# Side-chain changes at the interface between an antibody Fv and a RidA family protein

The binder covered a largely helical, highly charged surface of a RidA family protein from Dikarya. Its heavy chain (HC) lay mainly over a stretch rich in aspartate and glutamate, while its light chain (LC) faced a helical lysine and the loop beyond it.

Target sequence: MPEYTLTHDAPAPLPGIAVKAGGFLYTSGSVGMRPDGTMVSGTVQDRTRQVLANLRAVVEASGYTLGHTVKATCYLSDLERDFEAFNDVWKEVMPNPKPARTCIGVARLPAGGTDVEIELVLYKD

Starting Fv: VH: QVQLVQSGAEVKKPGASVKVSCKASGYTFTYRRIHWVRQAPGQGLEWMGYISIRDSPTKYNEKFRGKATMTSDTSASTAYMELSSLRSDDTAVYYCARAGSWITFLAYWGQGTTVTVSS VL: DIVMTQSPSTLSASVGDRVTITCKASQDVSTDLAWYQQKPGKAPKLLISDASTLQSGVPSRFSGSGSGTEFTLTISSLQPDDFATYFCQQDLATPKTFGQGTKLEIK

Numbering runs sequentially along each chain, and binder residues are marked HC or LC, whereas unmarked residues are the target's. All structures and effects were derived by computation, and none was measured experimentally. Each mutant was built on the current lead, the best design up to that point, and compared with it.

## LC D32A

In the model, LC D32A appeared to leave the Fv far worse at binding the target. The aspartate had rested against K91 and formed a salt bridge with it, whereas the mutant could not be placed reliably on the target. Alanine was perhaps too short and nonpolar to partner the lysine. The starting design remained the current lead.

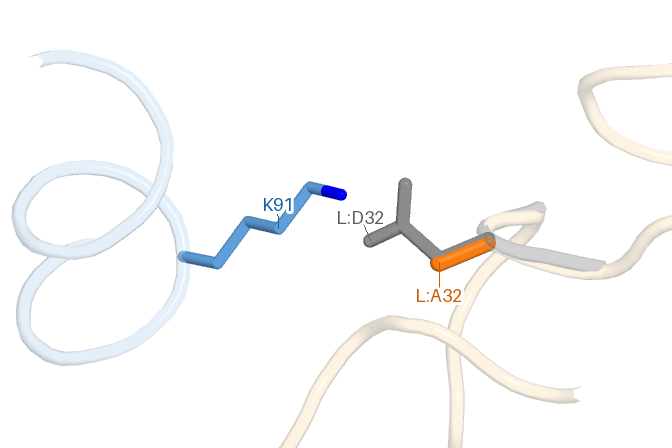
LC D32A beside target K91, with the mutant laid onto the earlier pose (old side chain gray, new one orange, target residues blue). These views use one predicted model apiece and draw its polar contacts as dashes; the text goes by what most predictions agree on, which may be fewer bonds.

## LC S30D

LC S30D was examined next, and it enhanced predicted binding. The serine had only grazed N96 and K98, but the aspartate lay against both and hydrogen-bonded to the K98 backbone. A carboxylate plausibly suited a loop offering a backbone donor and a nearby positive charge. The change was carried forward.

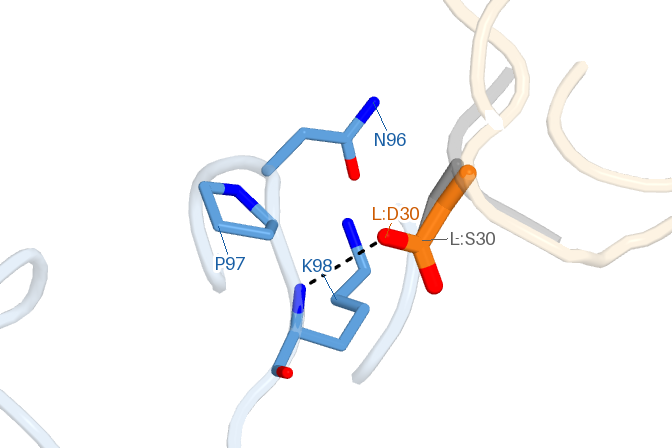
LC S30D with target N96, P97 and K98.

## HC H35Y and LC D91P

Applied to the current lead, HC H35Y with LC D91P strongly disfavored modelled binding. HC H35 had hydrogen-bonded to E84, and LC D91 had held K91 through a salt bridge and a backbone hydrogen bond. No dependable complex emerged. Tyrosine's bulk or proline's uncharged, constraining ring could have been responsible, and neither change was kept.

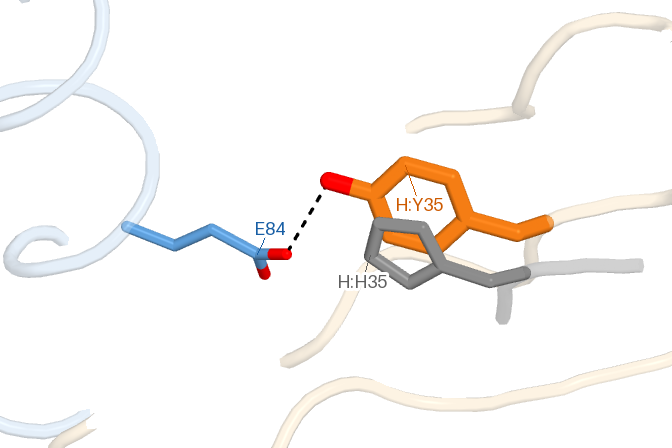
HC H35Y with target E84.

## HC Y31L and LC D30S

HC Y31L with LC D30S seemed to leave computed affinity lower. The tyrosine had hydrogen-bonded to D78 and lain across D78, E80 and R81, of which leucine retained only E80. The HC R32 salt bridge to E84 and the HC R54 packing against R81 also disappeared. The restored serine gave up the close hold on N96 and K98, which probably explained at least part of the decline. The pair was dropped.

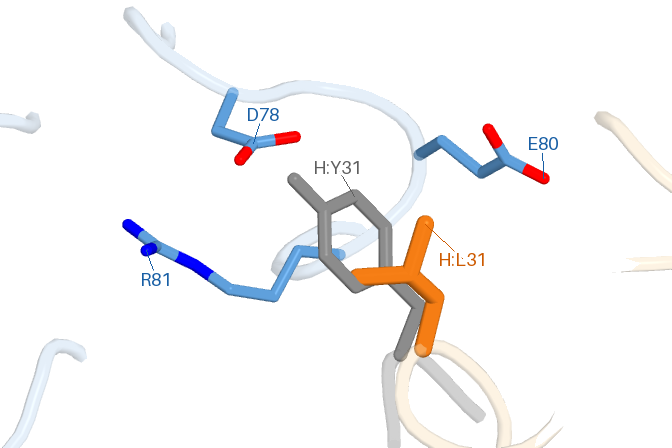
HC Y31L with target D78, E80 and R81.

## HC H35T and LC D91W

Against the current lead, HC H35T with LC D91W was predicted to make a much poorer binder. With no credible bound arrangement, the cause could only be inferred: threonine may have been too short to reach E84 as histidine had, and tryptophan could not replace the salt bridge to K91. Both were discarded.

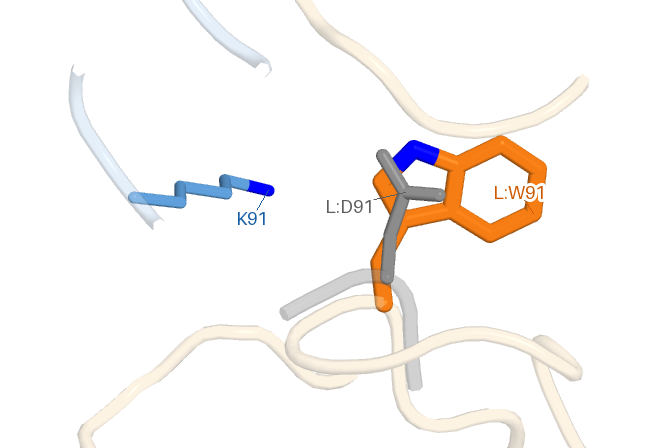
LC D91W with target K91.

## HC Y31N and HC W102G

In the model, HC Y31N with HC W102G left the Fv about as good at binding as before. Asparagine kept the tyrosine's contact with R81 but not those with D78 and E80, and glycine merely brushed F83 where tryptophan had leaned on L79. HC R32 moved its salt bridge from E84 to E80, and both it and HC S101 gained hydrogen bonds to E80. These gains may have offset the losses, which included hydrogen bonds from HC T104 to K91 and LC D28 to N96. The current lead stood.

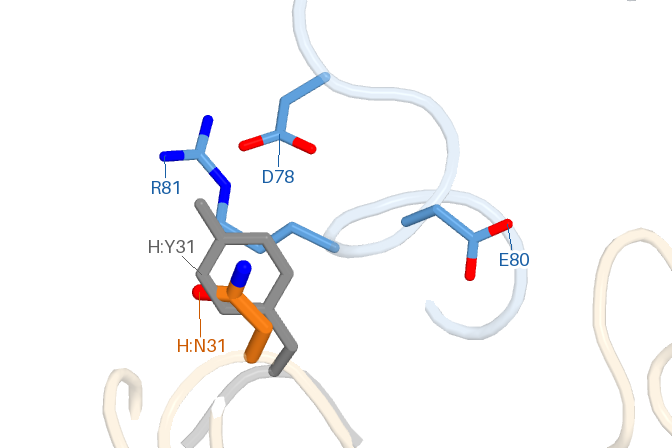
HC Y31N with target D78, E80 and R81.

## HC Y31K

When HC Y31K was examined, predicted binding was enhanced. Lysine replaced the tyrosine's hydrogen bond to D78 with a salt bridge and still lay along E80 and R81, although HC R54 lost its packing against R81. A long, positive side chain apparently suited this acidic patch, and it was retained.

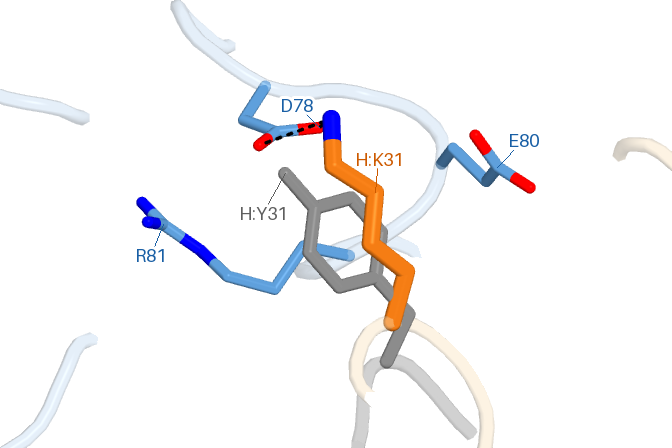
HC Y31K with target D78, E80 and R81.

## HC I103K and LC V29K

Introduced together, HC I103K and LC V29K heavily disfavored computed binding. The original residues had made only glancing contact with F83 and N96, respectively, too little to explain why the mutant found no convincing position on the target. Charges at these hydrophobic sites may have disturbed the binder's own loops. Neither was adopted.

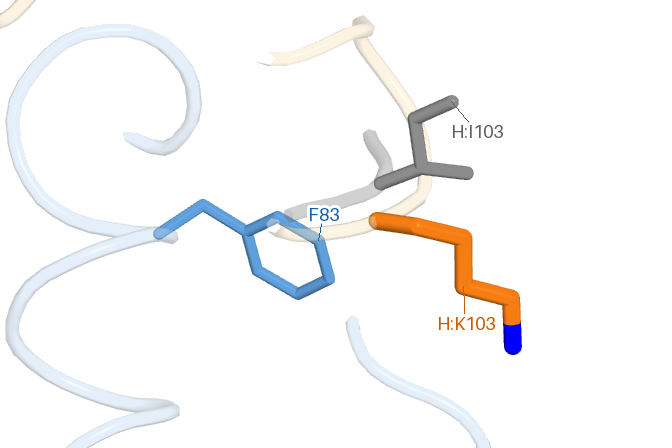
HC I103K with target F83.

## LC D32N

LC D32N seemed to leave predicted affinity about where it was. Asparagine lost the salt bridge to K91 but stayed packed against it. Set beside the alanine mutant, this suggested that size and polarity mattered more here than charge. The current lead kept its aspartate.

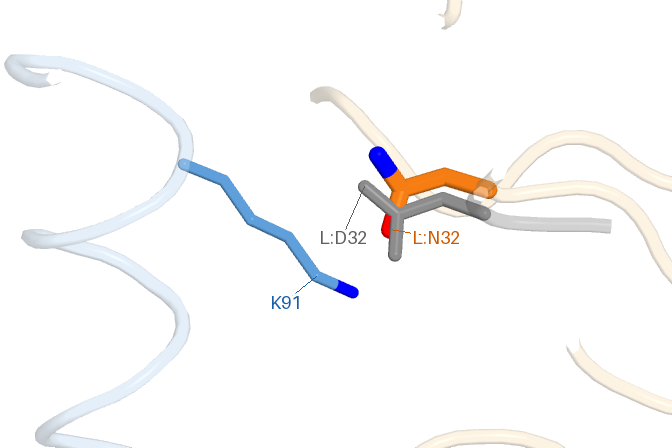
LC D32N with target K91.

## HC R33V

Relative to the current lead, HC R33V was predicted to give a far poorer binder. The arginine had stretched over E84 and A85 to form a salt bridge with D88, and its replacement yielded no trustworthy complex. Valine presumably lacked the reach and charge needed along this acidic helix, so the arginine stayed.

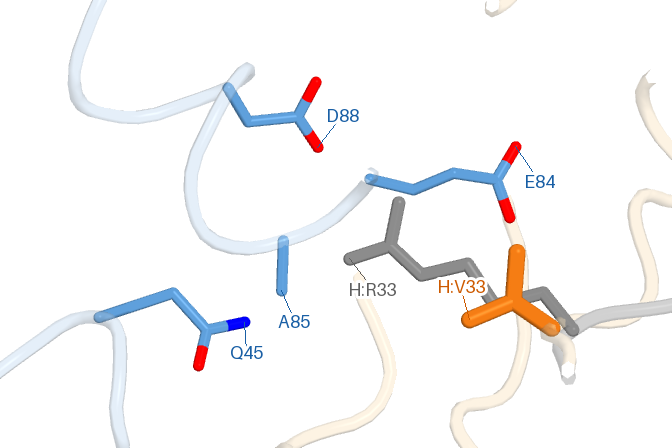
HC R33V with target Q45, E84, A85 and D88.

## HC S56Y and LC V29H

In the model, HC S56Y with LC V29H appeared to make the Fv much worse at binding. Tyrosine settled against T43 and V44, where serine had skimmed T43 and Q45. Histidine, like valine, scarcely reached N96, but its neighbors LC D28 and LC D30 lost their packing against N96 and K98, respectively. This hinted at a distorted LC loop, although the tyrosine could not be cleared of blame. The pair was set aside.

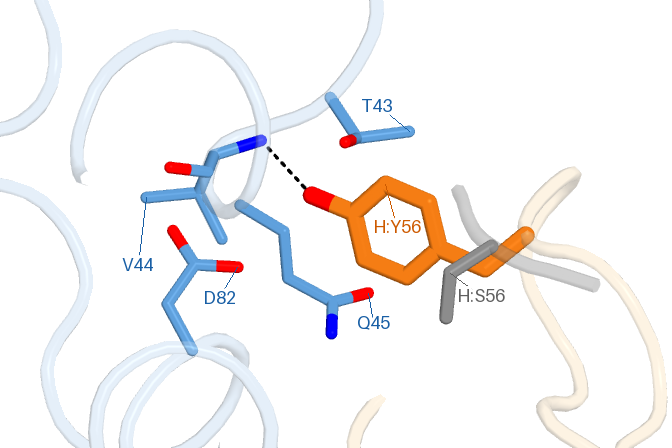
HC S56Y with target T43, V44, Q45 and D82.

## HC R54H and LC T94S

HC R54H and LC T94S were examined together, and they enhanced modelled binding. The arginine had held its positive charge close to R81, whereas the largely neutral histidine packed against that residue. LC position 94 made no lasting target contact in either form, and HC R32 lost its packing against E80. Relief of repulsion was a plausible explanation, but neither change was tested alone. Both entered the current lead.

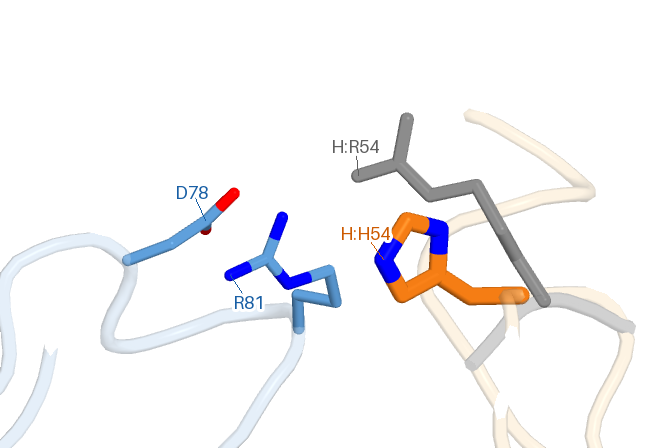
HC R54H with target D78 and R81.

## HC P57A and HC W102G

Applied to the current lead, HC P57A with HC W102G favored predicted binding. Alanine lost the proline's faint contact with T43, and glycine traded the tryptophan's packing against L79 and E80 for a slight touch on F83. Meanwhile, HC K31 packed against D78, and HC R32 settled onto E80, shifting its salt bridge there from E84. The benefit may therefore have been indirect, and it could not be assigned to either change. Both were carried forward.

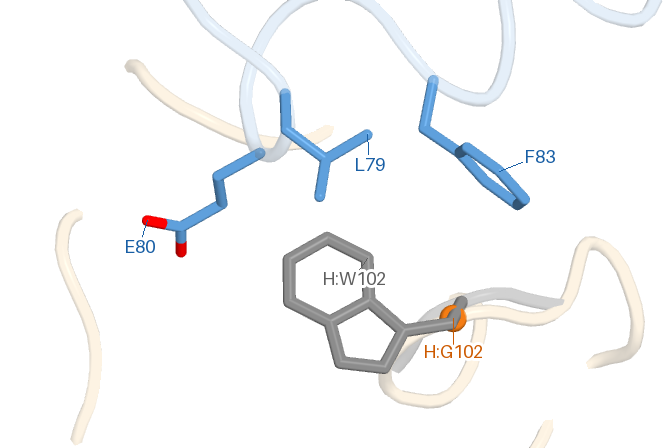
HC W102G with target L79, E80 and F83.

## HC R33D and HC Y50N

HC R33D with HC Y50N seemed to lower the expected affinity. Aspartate forfeited the arginine's salt bridge to D88 and put a negative charge against E84, probably a repulsive pairing, while asparagine lost the tyrosine's marginal contact with D88. HC K59 formed its own bridge to D88, but HC K31 slipped off R81 and LC D30 off K98. The current lead was unchanged.

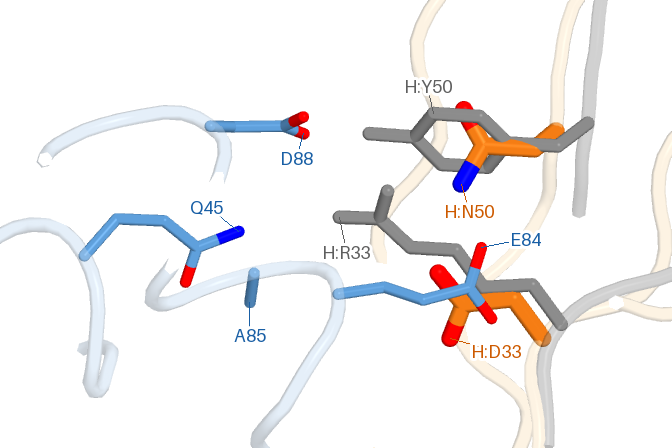
HC R33D and HC Y50N with target Q45, E84, A85 and D88.

## HC H54P and LC L92D

Against the current lead, HC H54P with LC L92D was predicted to produce a poorer binder. Proline, like histidine, rested against R81. Aspartate exchanged the leucine's packing against K91 for a hydrogen bond to N96 and a salt bridge with K98. Elsewhere, HC K31 lost its packing against D78, HC R32 its bridge to E80, and LC D28 a hydrogen bond to N96. The new contacts apparently did not repay these losses, and the pair was not kept.

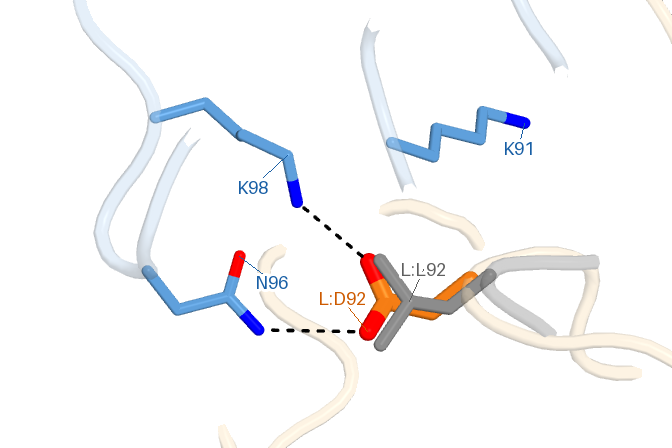
LC L92D with target K91, N96 and K98.

## The final design and the target's preferences

The best design combined HC Y31K, HC R54H, HC P57A and HC W102G with LC S30D and LC T94S. It was predicted to bind far better than the starting Fv, with a confidently modelled interface.

Final Fv: VH: QVQLVQSGAEVKKPGASVKVSCKASGYTFTKRRIHWVRQAPGQGLEWMGYISIHDSATKYNEKFRGKATMTSDTSASTAYMELSSLRSDDTAVYYCARAGSGITFLAYWGQGTTVTVSS VL: DIVMTQSPSTLSASVGDRVTITCKASQDVDTDLAWYQQKPGKAPKLLISDASTLQSGVPSRFSGSGSGTEFTLTISSLQPDDFATYFCQQDLASPKTFGQGTKLEIK

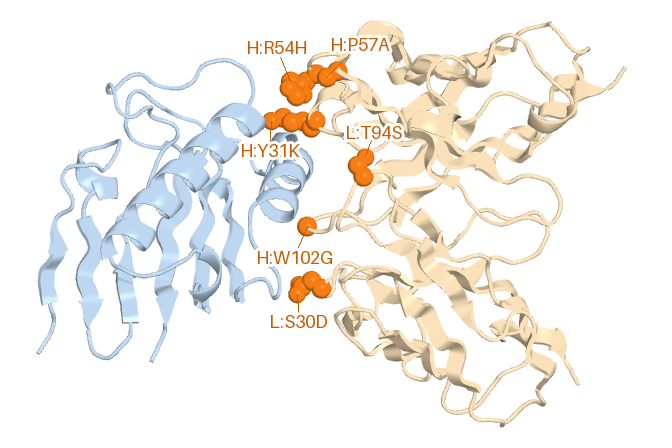
The whole final complex, with the target pale blue, the binder pale orange and side chains that differ from the start as orange spheres.

Over the acidic stretch, the predictions favored long, positive side chains: lysine at HC 31 for D78, and arginines at HC 32 and HC 33 for E80 and D88. HC H35 and HC A99 met E84, histidine at HC 54 lay against R81, and HC T104 spanned F83, N87 and K91. A large aromatic residue at HC 102 was dispensable in the combinations tried.

On the basic side, they favored enclosing K91 with aspartate at LC 91, leucine at LC 92 and either aspartate or asparagine at LC 32, while aspartates at LC 28 and LC 30 held the loop bearing N96 and K98.

The predictions argued against alanine at LC 32, loss of the arginine at HC 33 and, more tentatively, like charges facing E84 or R81. Replacing HC H35, HC I103, LC V29 or LC D91 also appeared costly, although those positions were only ever changed in pairs.